# Side-chain substitutions in a minibinder against a Cytophagales glyoxalase-family protein

The target was a glyoxalase/bleomycin resistance/dioxygenase family protein from Cytophagales.

Target sequence: MSRVHIMLNVENLEGARTFYQNLLGTAPTKVKPDYIQWKLDNPSLNLSMKSNPAHPYGVDHVGLEAAHEEELAMLSSRVEPTPSACCEGGETVCCYAKSDKVWSTDPTGLKWEIFFTHGDHPTYSDQPEKERATADEVHV

Starting binder sequence: MSEGMSESEREREQERQQLLLASLIIQAAQARRMSPEAKEGFKEWLRRNYLSEEQYQRALRAFEEAAQ

Here is the predicted structure of the unmutated complex.
Amino acid sequence: MSRVHIMLNVENLEGARTFYQNLLGTAPTKVKPDYIQWKLDNPSLNLSMKSNPAHPYGVDHVGLEAAHEEELAMLSSRVEPTPSACCEGGETVCCYAKSDKVWSTDPTGLKWEIFFTHGDHPTYSDQPEKERATADEVHV
Amino acid sequence: MSEGMSESEREREQERQQLLLASLIIQAAQARRMSPEAKEGFKEWLRRNYLSEEQYQRALRAFEEAAQ
Repeated sequence: MSRVHIMLNVENLEGARTFYQNLLGTAPTKVKPDYIQWKLDNPSLNLSMKSNPAHPYGVDHVGLEAAHEEELAMLSSRVEPTPSACCEGGETVCCYAKSDKVWSTDPTGLKWEIFFTHGDHPTYSDQPEKERATADEVHV
Repeated sequence: MSEGMSESEREREQERQQLLLASLIIQAAQARRMSPEAKEGFKEWLRRNYLSEEQYQRALRAFEEAAQ
């Protein structure tokens, strides 16, 4: 079963952390100065959040996290790929993880990330400009 | 919910719980921008989809807190 993914762009990471920790009944599985994640198995959910004032606050995108590469290929075949302004497709490092992904946009403009996570990565992004922008939005 | 659920029934229940939680998170994240009609529609959807009054009231409080 693929994991449902939700990426939030929030104004206040600590306030959002408090709210979602109470809602989900558990602490985050990954905590970084600029990024927080709950990766849950029951229900299967990947809730992630960042704080980037260059983008609208709220739901940044949603997605399906494949359990393995064969599922990624199957899910990706169901959508028309679209370029994403926030992240590149293909194999990339973003959100302290290395993953393969395809982006698609629904008729309302909601962005969908179809991806498979290979593992963690020590930096937020493999592009220094994205890391610099995120770091400049220190949570104060 | 029937006793002794099959593997297929457990999978459907997990998918329903996944849908309920994902929907709550998405709507809570946008609750301040929802019209009164959209908020009432979502609260009614929560009522219909949660299995117990206690679970419904917890979800409702979280949504209302997010909307303030």

All structures, and every effect of a substitution on binding, were computed rather than measured.

## Glutamate 15 to glutamine and glutamine 30 to isoleucine

With these two substitutions in the binder's first helix, predicted affinity decreased sharply from that of the starting design, the initial template. Glu15 had rested against target Met1, whereas Gln30 had no lasting partner on the target. The variant could not be placed reliably, so the loss could not be traced to either change.

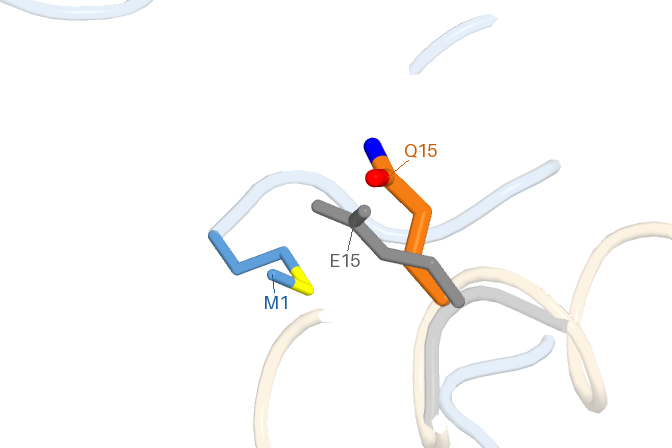
Glutamate 15 to glutamine beside target Met1, with the old side chain in gray, the new one in orange and the target in blue. Dashes in these pictures mark polar contacts in a single prediction; some don't hold up in repeat predictions, and the text doesn't count them.

## Glutamine 17 to tyrosine and arginine 58 to tyrosine

Introducing tyrosines into the first and third helices was predicted to be severely damaging. In the template, Gln17 only grazed target Asn42 and Pro43, and Arg58 made no steady contact. These sparse contacts did not explain why the variant lacked a well-defined binding mode.

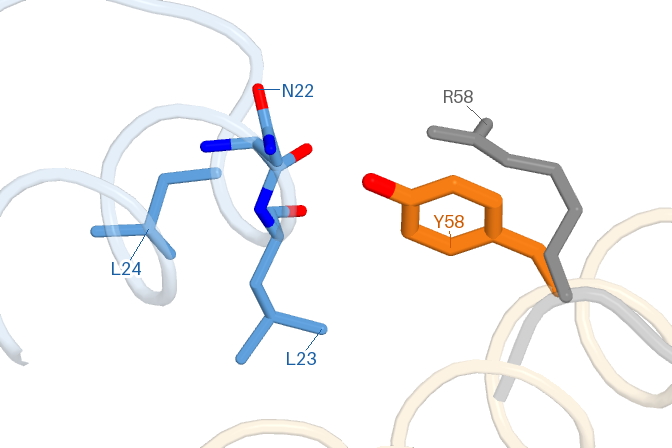
Arginine 58 to tyrosine, with target Asn22, Leu23 and Leu24.

## Arginine 33 to leucine and alanine 62 to arginine

This pair was computed to be highly unfavorable. Binder Arg33, in the first helix, had donated a hydrogen bond to the backbone of target Tyr57, which a leucine side chain cannot do. Ala62, in the third helix, had brushed target Phe19 and Leu23, nonpolar neighbors ill suited to a charge. Either change may have been why no convincing complex emerged.

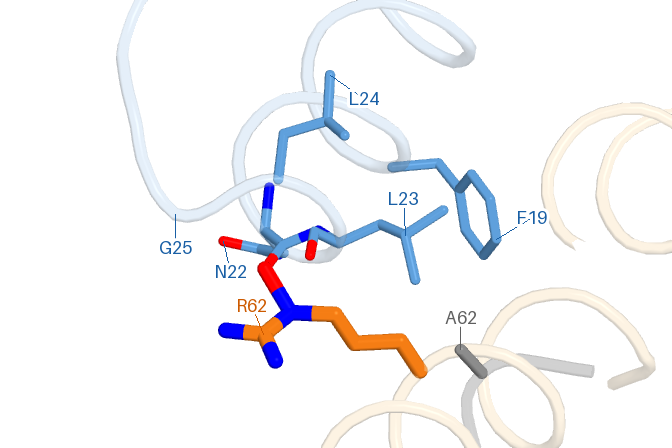
Alanine 62 to arginine, with target Phe19 and Asn22 through Gly25.

## Leucine 24 to valine and arginine 58 to tyrosine

Predicted affinity decreased steeply when these substitutions were combined, and the binder's placement became uncertain. Its Leu24 had reached from the first helix to target Leu23, a distance the shorter valine may not span. However, Tyr58 had already appeared in another poor variant and could equally have been responsible.

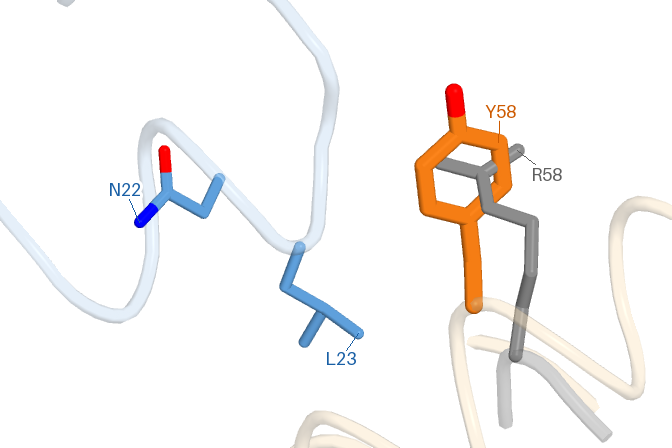
Arginine 58 to tyrosine, with target Asn22 and Leu23.

## Glutamine 17 to tyrosine and glutamine 18 to tyrosine

Adjacent tyrosines in the first helix were predicted to be very damaging, and yielded no dependable model of the complex. Binder Gln17 was peripheral, but Gln18 had hydrogen-bonded to the backbones of target Ser2 and Ser44 while lying against Val4. A bulky phenol probably could not bridge the two loops as the amide did, although this substitution was not tested alone.

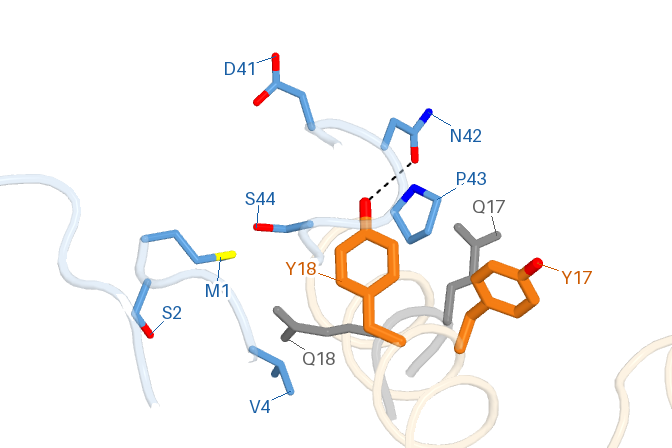
Glutamines 17 and 18 to tyrosine, with target Met1, Ser2, Val4 and Asp41 through Ser44.

## Methionine 1 to glutamine

Replacing the binder's first residue was computed to be unfavorable. Neither methionine nor glutamine engaged the target consistently from this terminal loop, so the contacts offered no explanation.

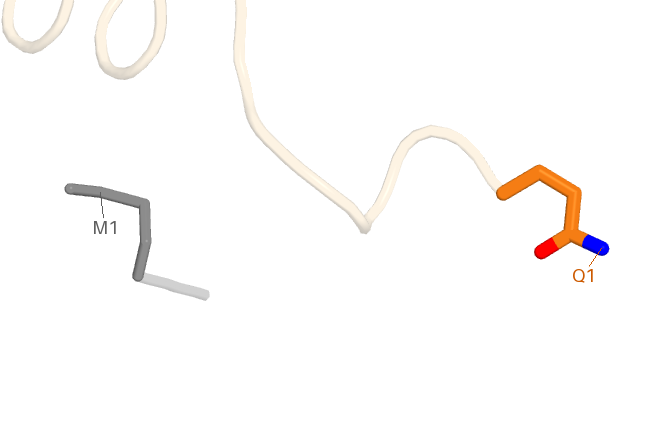
Methionine 1 to glutamine, with the old binder overlaid on the new pose and no target residue near enough to draw.

## Alanine 28 to proline

Proline at this first-helix position was predicted to be severely damaging. Ala28 had sat against target Phe19, and the variant found no clear bound position. Proline lacks the backbone amide hydrogen used in helical hydrogen bonding, so it probably distorted the helix that carried most of the interface.

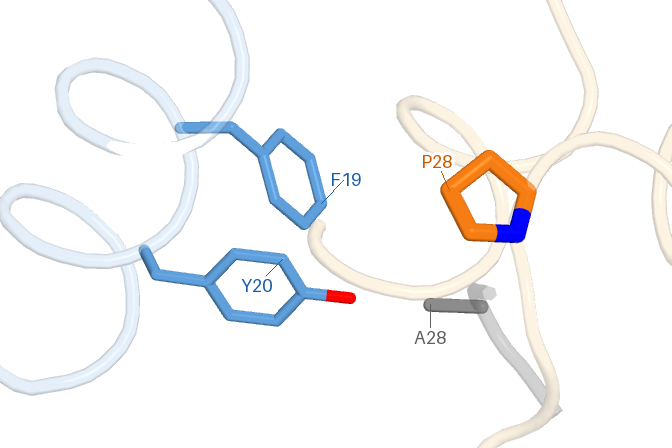
Alanine 28 to proline, overlaid on the template's pose, with target Phe19 and Tyr20.

## Glutamine 14 to glutamate and alanine 28 to arginine

Adding these two charges to the first helix greatly decreased predicted affinity and left the complex unresolved. Gln14 had only skimmed target Met1 and Asn42, while Ala28 faced the ring of target Phe19. A long, charged side chain at that nonpolar contact was a plausible cause, but a contribution from Glu14 could not be excluded.

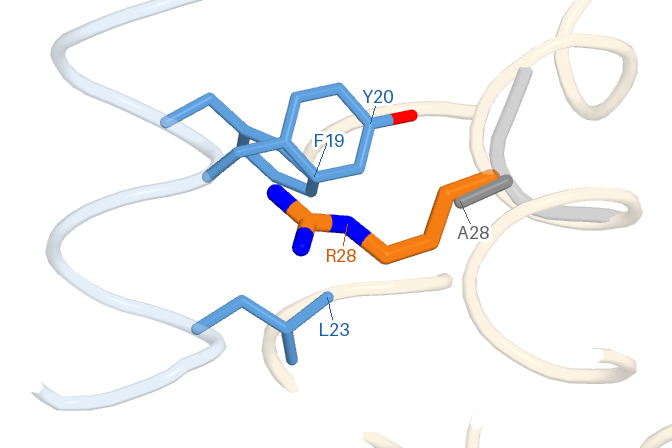
Alanine 28 to arginine, overlaid on the template's pose, with target Phe19, Tyr20 and Leu23.

## Glutamate 15 to valine and alanine 29 to isoleucine

These first-helix substitutions were computed to be strongly unfavorable. Glu15 had contacted target Met1, and Ala29 had met Leu8 on a target strand; the new contacts could not be assigned with confidence. Both replacements are β-branched and less suited to a helix than the originals, and isoleucine may also have crowded the space around position 29.

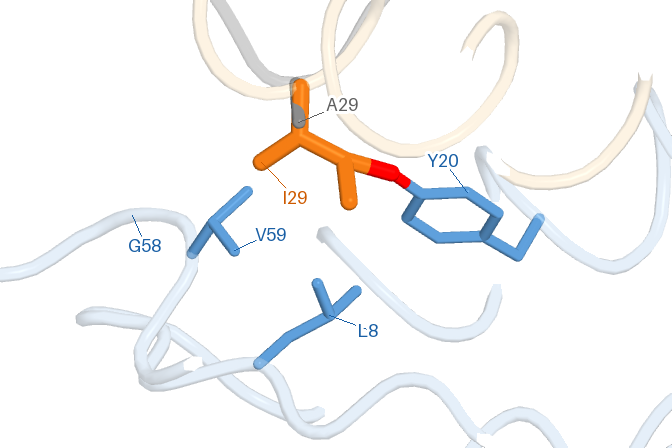
Alanine 29 to isoleucine, with target Leu8, Tyr20, Gly58 and Val59.

## Alanine 29 to valine

With valine at position 29 as the only change, predicted affinity decreased. Val29 retained alanine's contact with target Leu8 and also reached Gly58 and Val59, but binder Arg33 lost its hydrogen bond to target Tyr57 in that same loop. The added bulk may have shifted the helix against the loop, at a cost the extra packing did not repay.

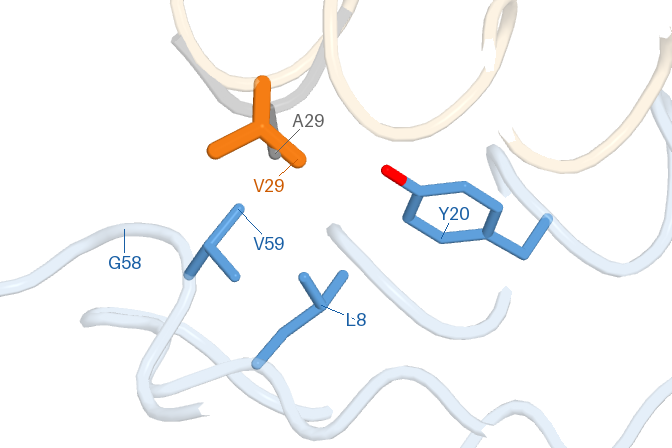
Alanine 29 to valine, with target Leu8, Tyr20, Gly58 and Val59.

## Leucine 24 to isoleucine and glutamate 65 to aspartate

This chemically conservative pair was predicted to be highly damaging, and gave no trustworthy bound structure. Binder Leu24 had touched target Leu23, and Glu65, in the third helix, had lain against target Phe19. Isoleucine moves the branch point toward the backbone, while aspartate removes a methylene, so either could have spoiled the fit against the target helix.

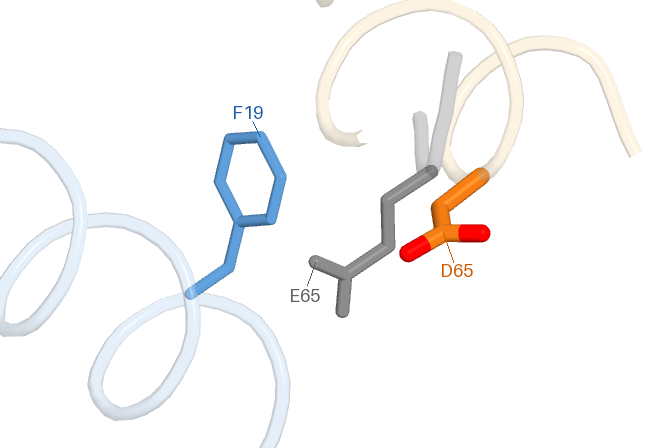
Glutamate 65 to aspartate, with target Phe19.

## Alanine 22 to methionine

Lengthening this first-helix side chain caused a large decrease in predicted affinity. Ala22 had made only glancing contact with Val4 and Ile6 on a target strand, and the methionine variant had no settled orientation on the target. Light contact evidently did not guarantee a cavity: there may have been room for little more than a methyl group.

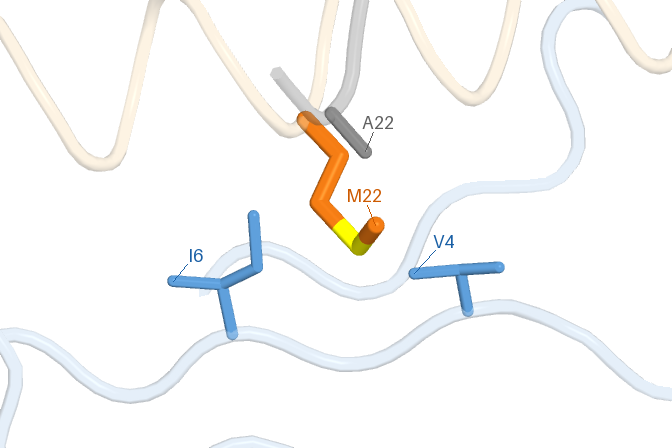
Alanine 22 to methionine, with target Val4 and Ile6.

## Alanine 28 to isoleucine

Isoleucine at position 28 was computed to be favorable relative to the starting design, and this variant became the template. Like alanine, it contacted target Phe19, although binder Ala29 lost touch with target Leu8 and binder Ala66 with target Phe19. The larger hydrocarbon probably covered the aromatic ring more effectively, without proline's backbone disruption or arginine's charge.

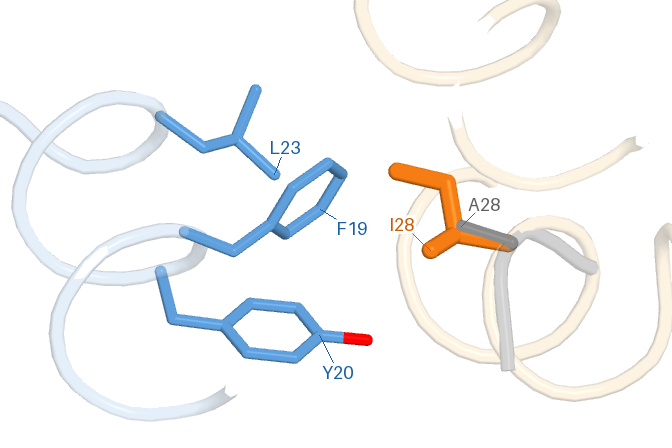
Alanine 28 to isoleucine, with target Phe19, Tyr20 and Leu23.

## Serine 52 to aspartate and glutamate 65 to glutamine

When these substitutions were added to the Ile28 template, predicted affinity increased, and both were carried forward. Position 52, in a binder loop, had no steady target contact before or after, while Gln65 preserved the contact with target Phe19. Unlike the aspartate tried at 65, glutamine keeps glutamate's length and removes its charge, which may suit an aromatic neighbor. An indirect benefit from Asp52 remained possible.

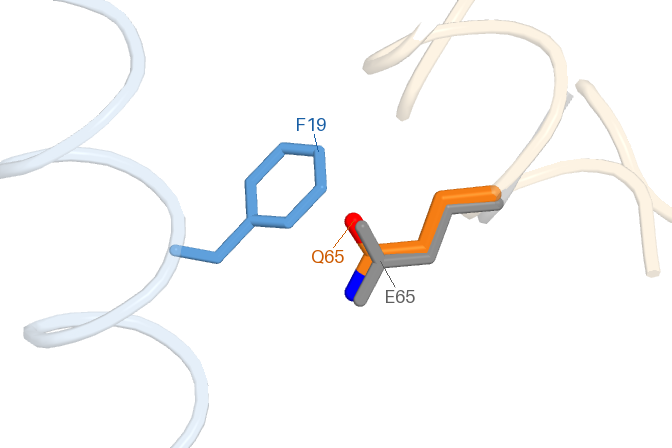
Glutamate 65 to glutamine, with target Phe19.

## Glutamate 15 to isoleucine

Isoleucine at position 15 was predicted to be tolerated, with essentially no change in affinity, and the template kept glutamate. Both side chains leaned on target Met1, suggesting that this contact did not require a charge. The result also hinted that the earlier losses involving position 15 owed more to the accompanying substitutions.

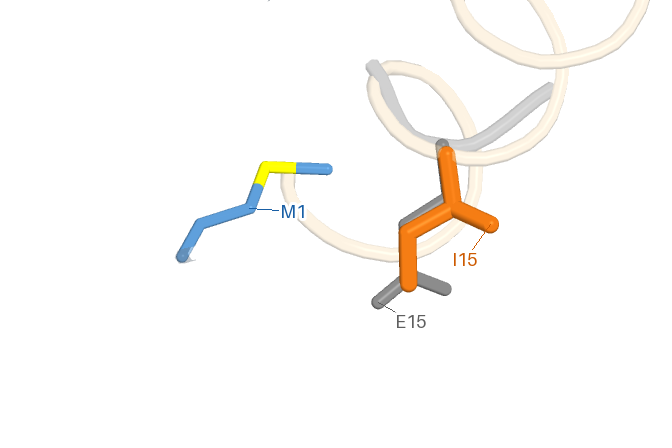
Glutamate 15 to isoleucine, with target Met1.

## Tryptophan 45 to phenylalanine and alanine 62 to phenylalanine

The two phenylalanines were predicted to be advantageous, and both entered the template. Position 45, in the second helix, had no lasting target contact with either side chain. Ala62 had by now settled against target Phe19, and Phe62 extended that contact to Asn22 and Leu23. Binder Arg58 also gained hydrogen bonds to the backbones of those two target residues. Closer engagement of the third helix was a likely source of the gain, though the substitutions were not separated.

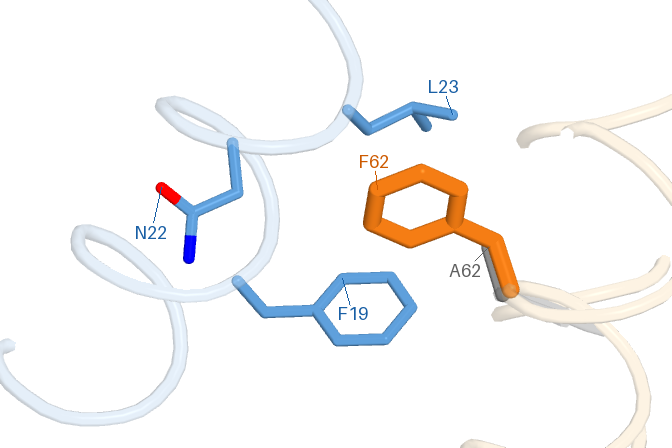
Alanine 62 to phenylalanine, with target Phe19, Asn22 and Leu23.

## Leucine 21 to methionine and arginine 58 to leucine

This pair was computed to be roughly neutral and was not retained. In the first helix, Met21 kept leucine's contacts with target Leu24 and Pro43 but lost Leu45. Leu58 gave up arginine's hydrogen bonds, while binder Leu24 regained a lapsed contact with target Leu23. That packing may have offset the losses, or the hydrogen bonds may have contributed little.

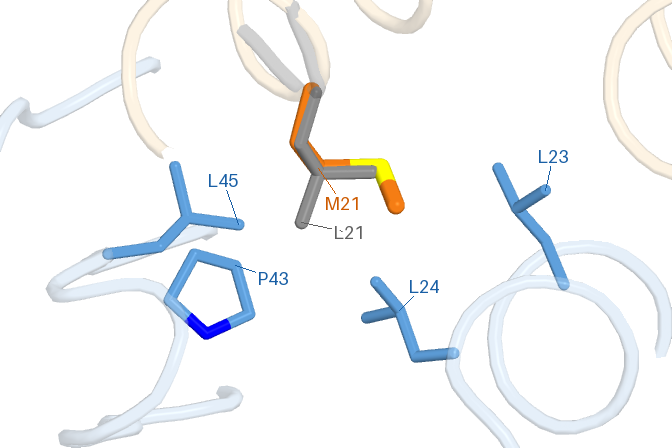
Leucine 21 to methionine, with target Leu23, Leu24, Pro43 and Leu45.

## The final design and what the predictions favored

The best design combined alanine 28 to isoleucine, tryptophan 45 to phenylalanine, serine 52 to aspartate, alanine 62 to phenylalanine and glutamate 65 to glutamine. It was computed to be far more favorable than the starting design, and its interface was modelled with confidence.

Final binder sequence: MSEGMSESEREREQERQQLLLASLIIQIAQARRMSPEAKEGFKEFLRRNYLDEEQYQRALRFFEQAAQ

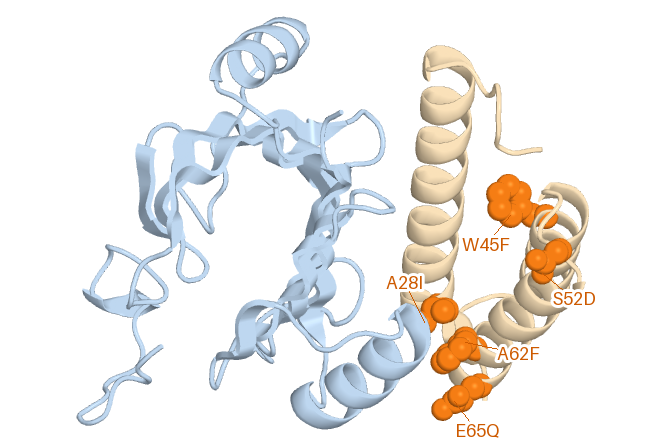
The final complex, with the target in pale blue, the binder in pale orange and the side chains that differ from the start as orange spheres.

The predictions favored a first helix with an aliphatic face. Binder Leu21 met target Leu24, Pro43 and Leu45; Ile25 met target Ile6, Tyr20 and Leu47; and Ile26 met target Ile6. Polar side chains flanked this face, with Gln18 bonding to the target backbone at Ser2 and Ser44, and Arg33 at Tyr57. Position 15 accepted either glutamate or isoleucine against target Met1.

Every predicted gain included a substitution beside target Phe19. The preferred arrangement surrounded that ring with uncharged binder side chains: isoleucine at 28, which also reached target Tyr20 in the final model, phenylalanine at 62 and glutamine at 65. Only Ile28 was shown to help on its own, and the nearby hydrogen bonds from Arg58 appeared replaceable.

The predictions argued against enlarging binder Ala22 or Ala29, placing proline at 28 or, for unexplained reasons, glutamine at 1. Less certainly, because the evidence came from paired substitutions, they also disfavored arginine at 28 or 62, β-branching at 24, aspartate at 65, tyrosine at 17 or 58, and the replacement of Gln18 or Arg33.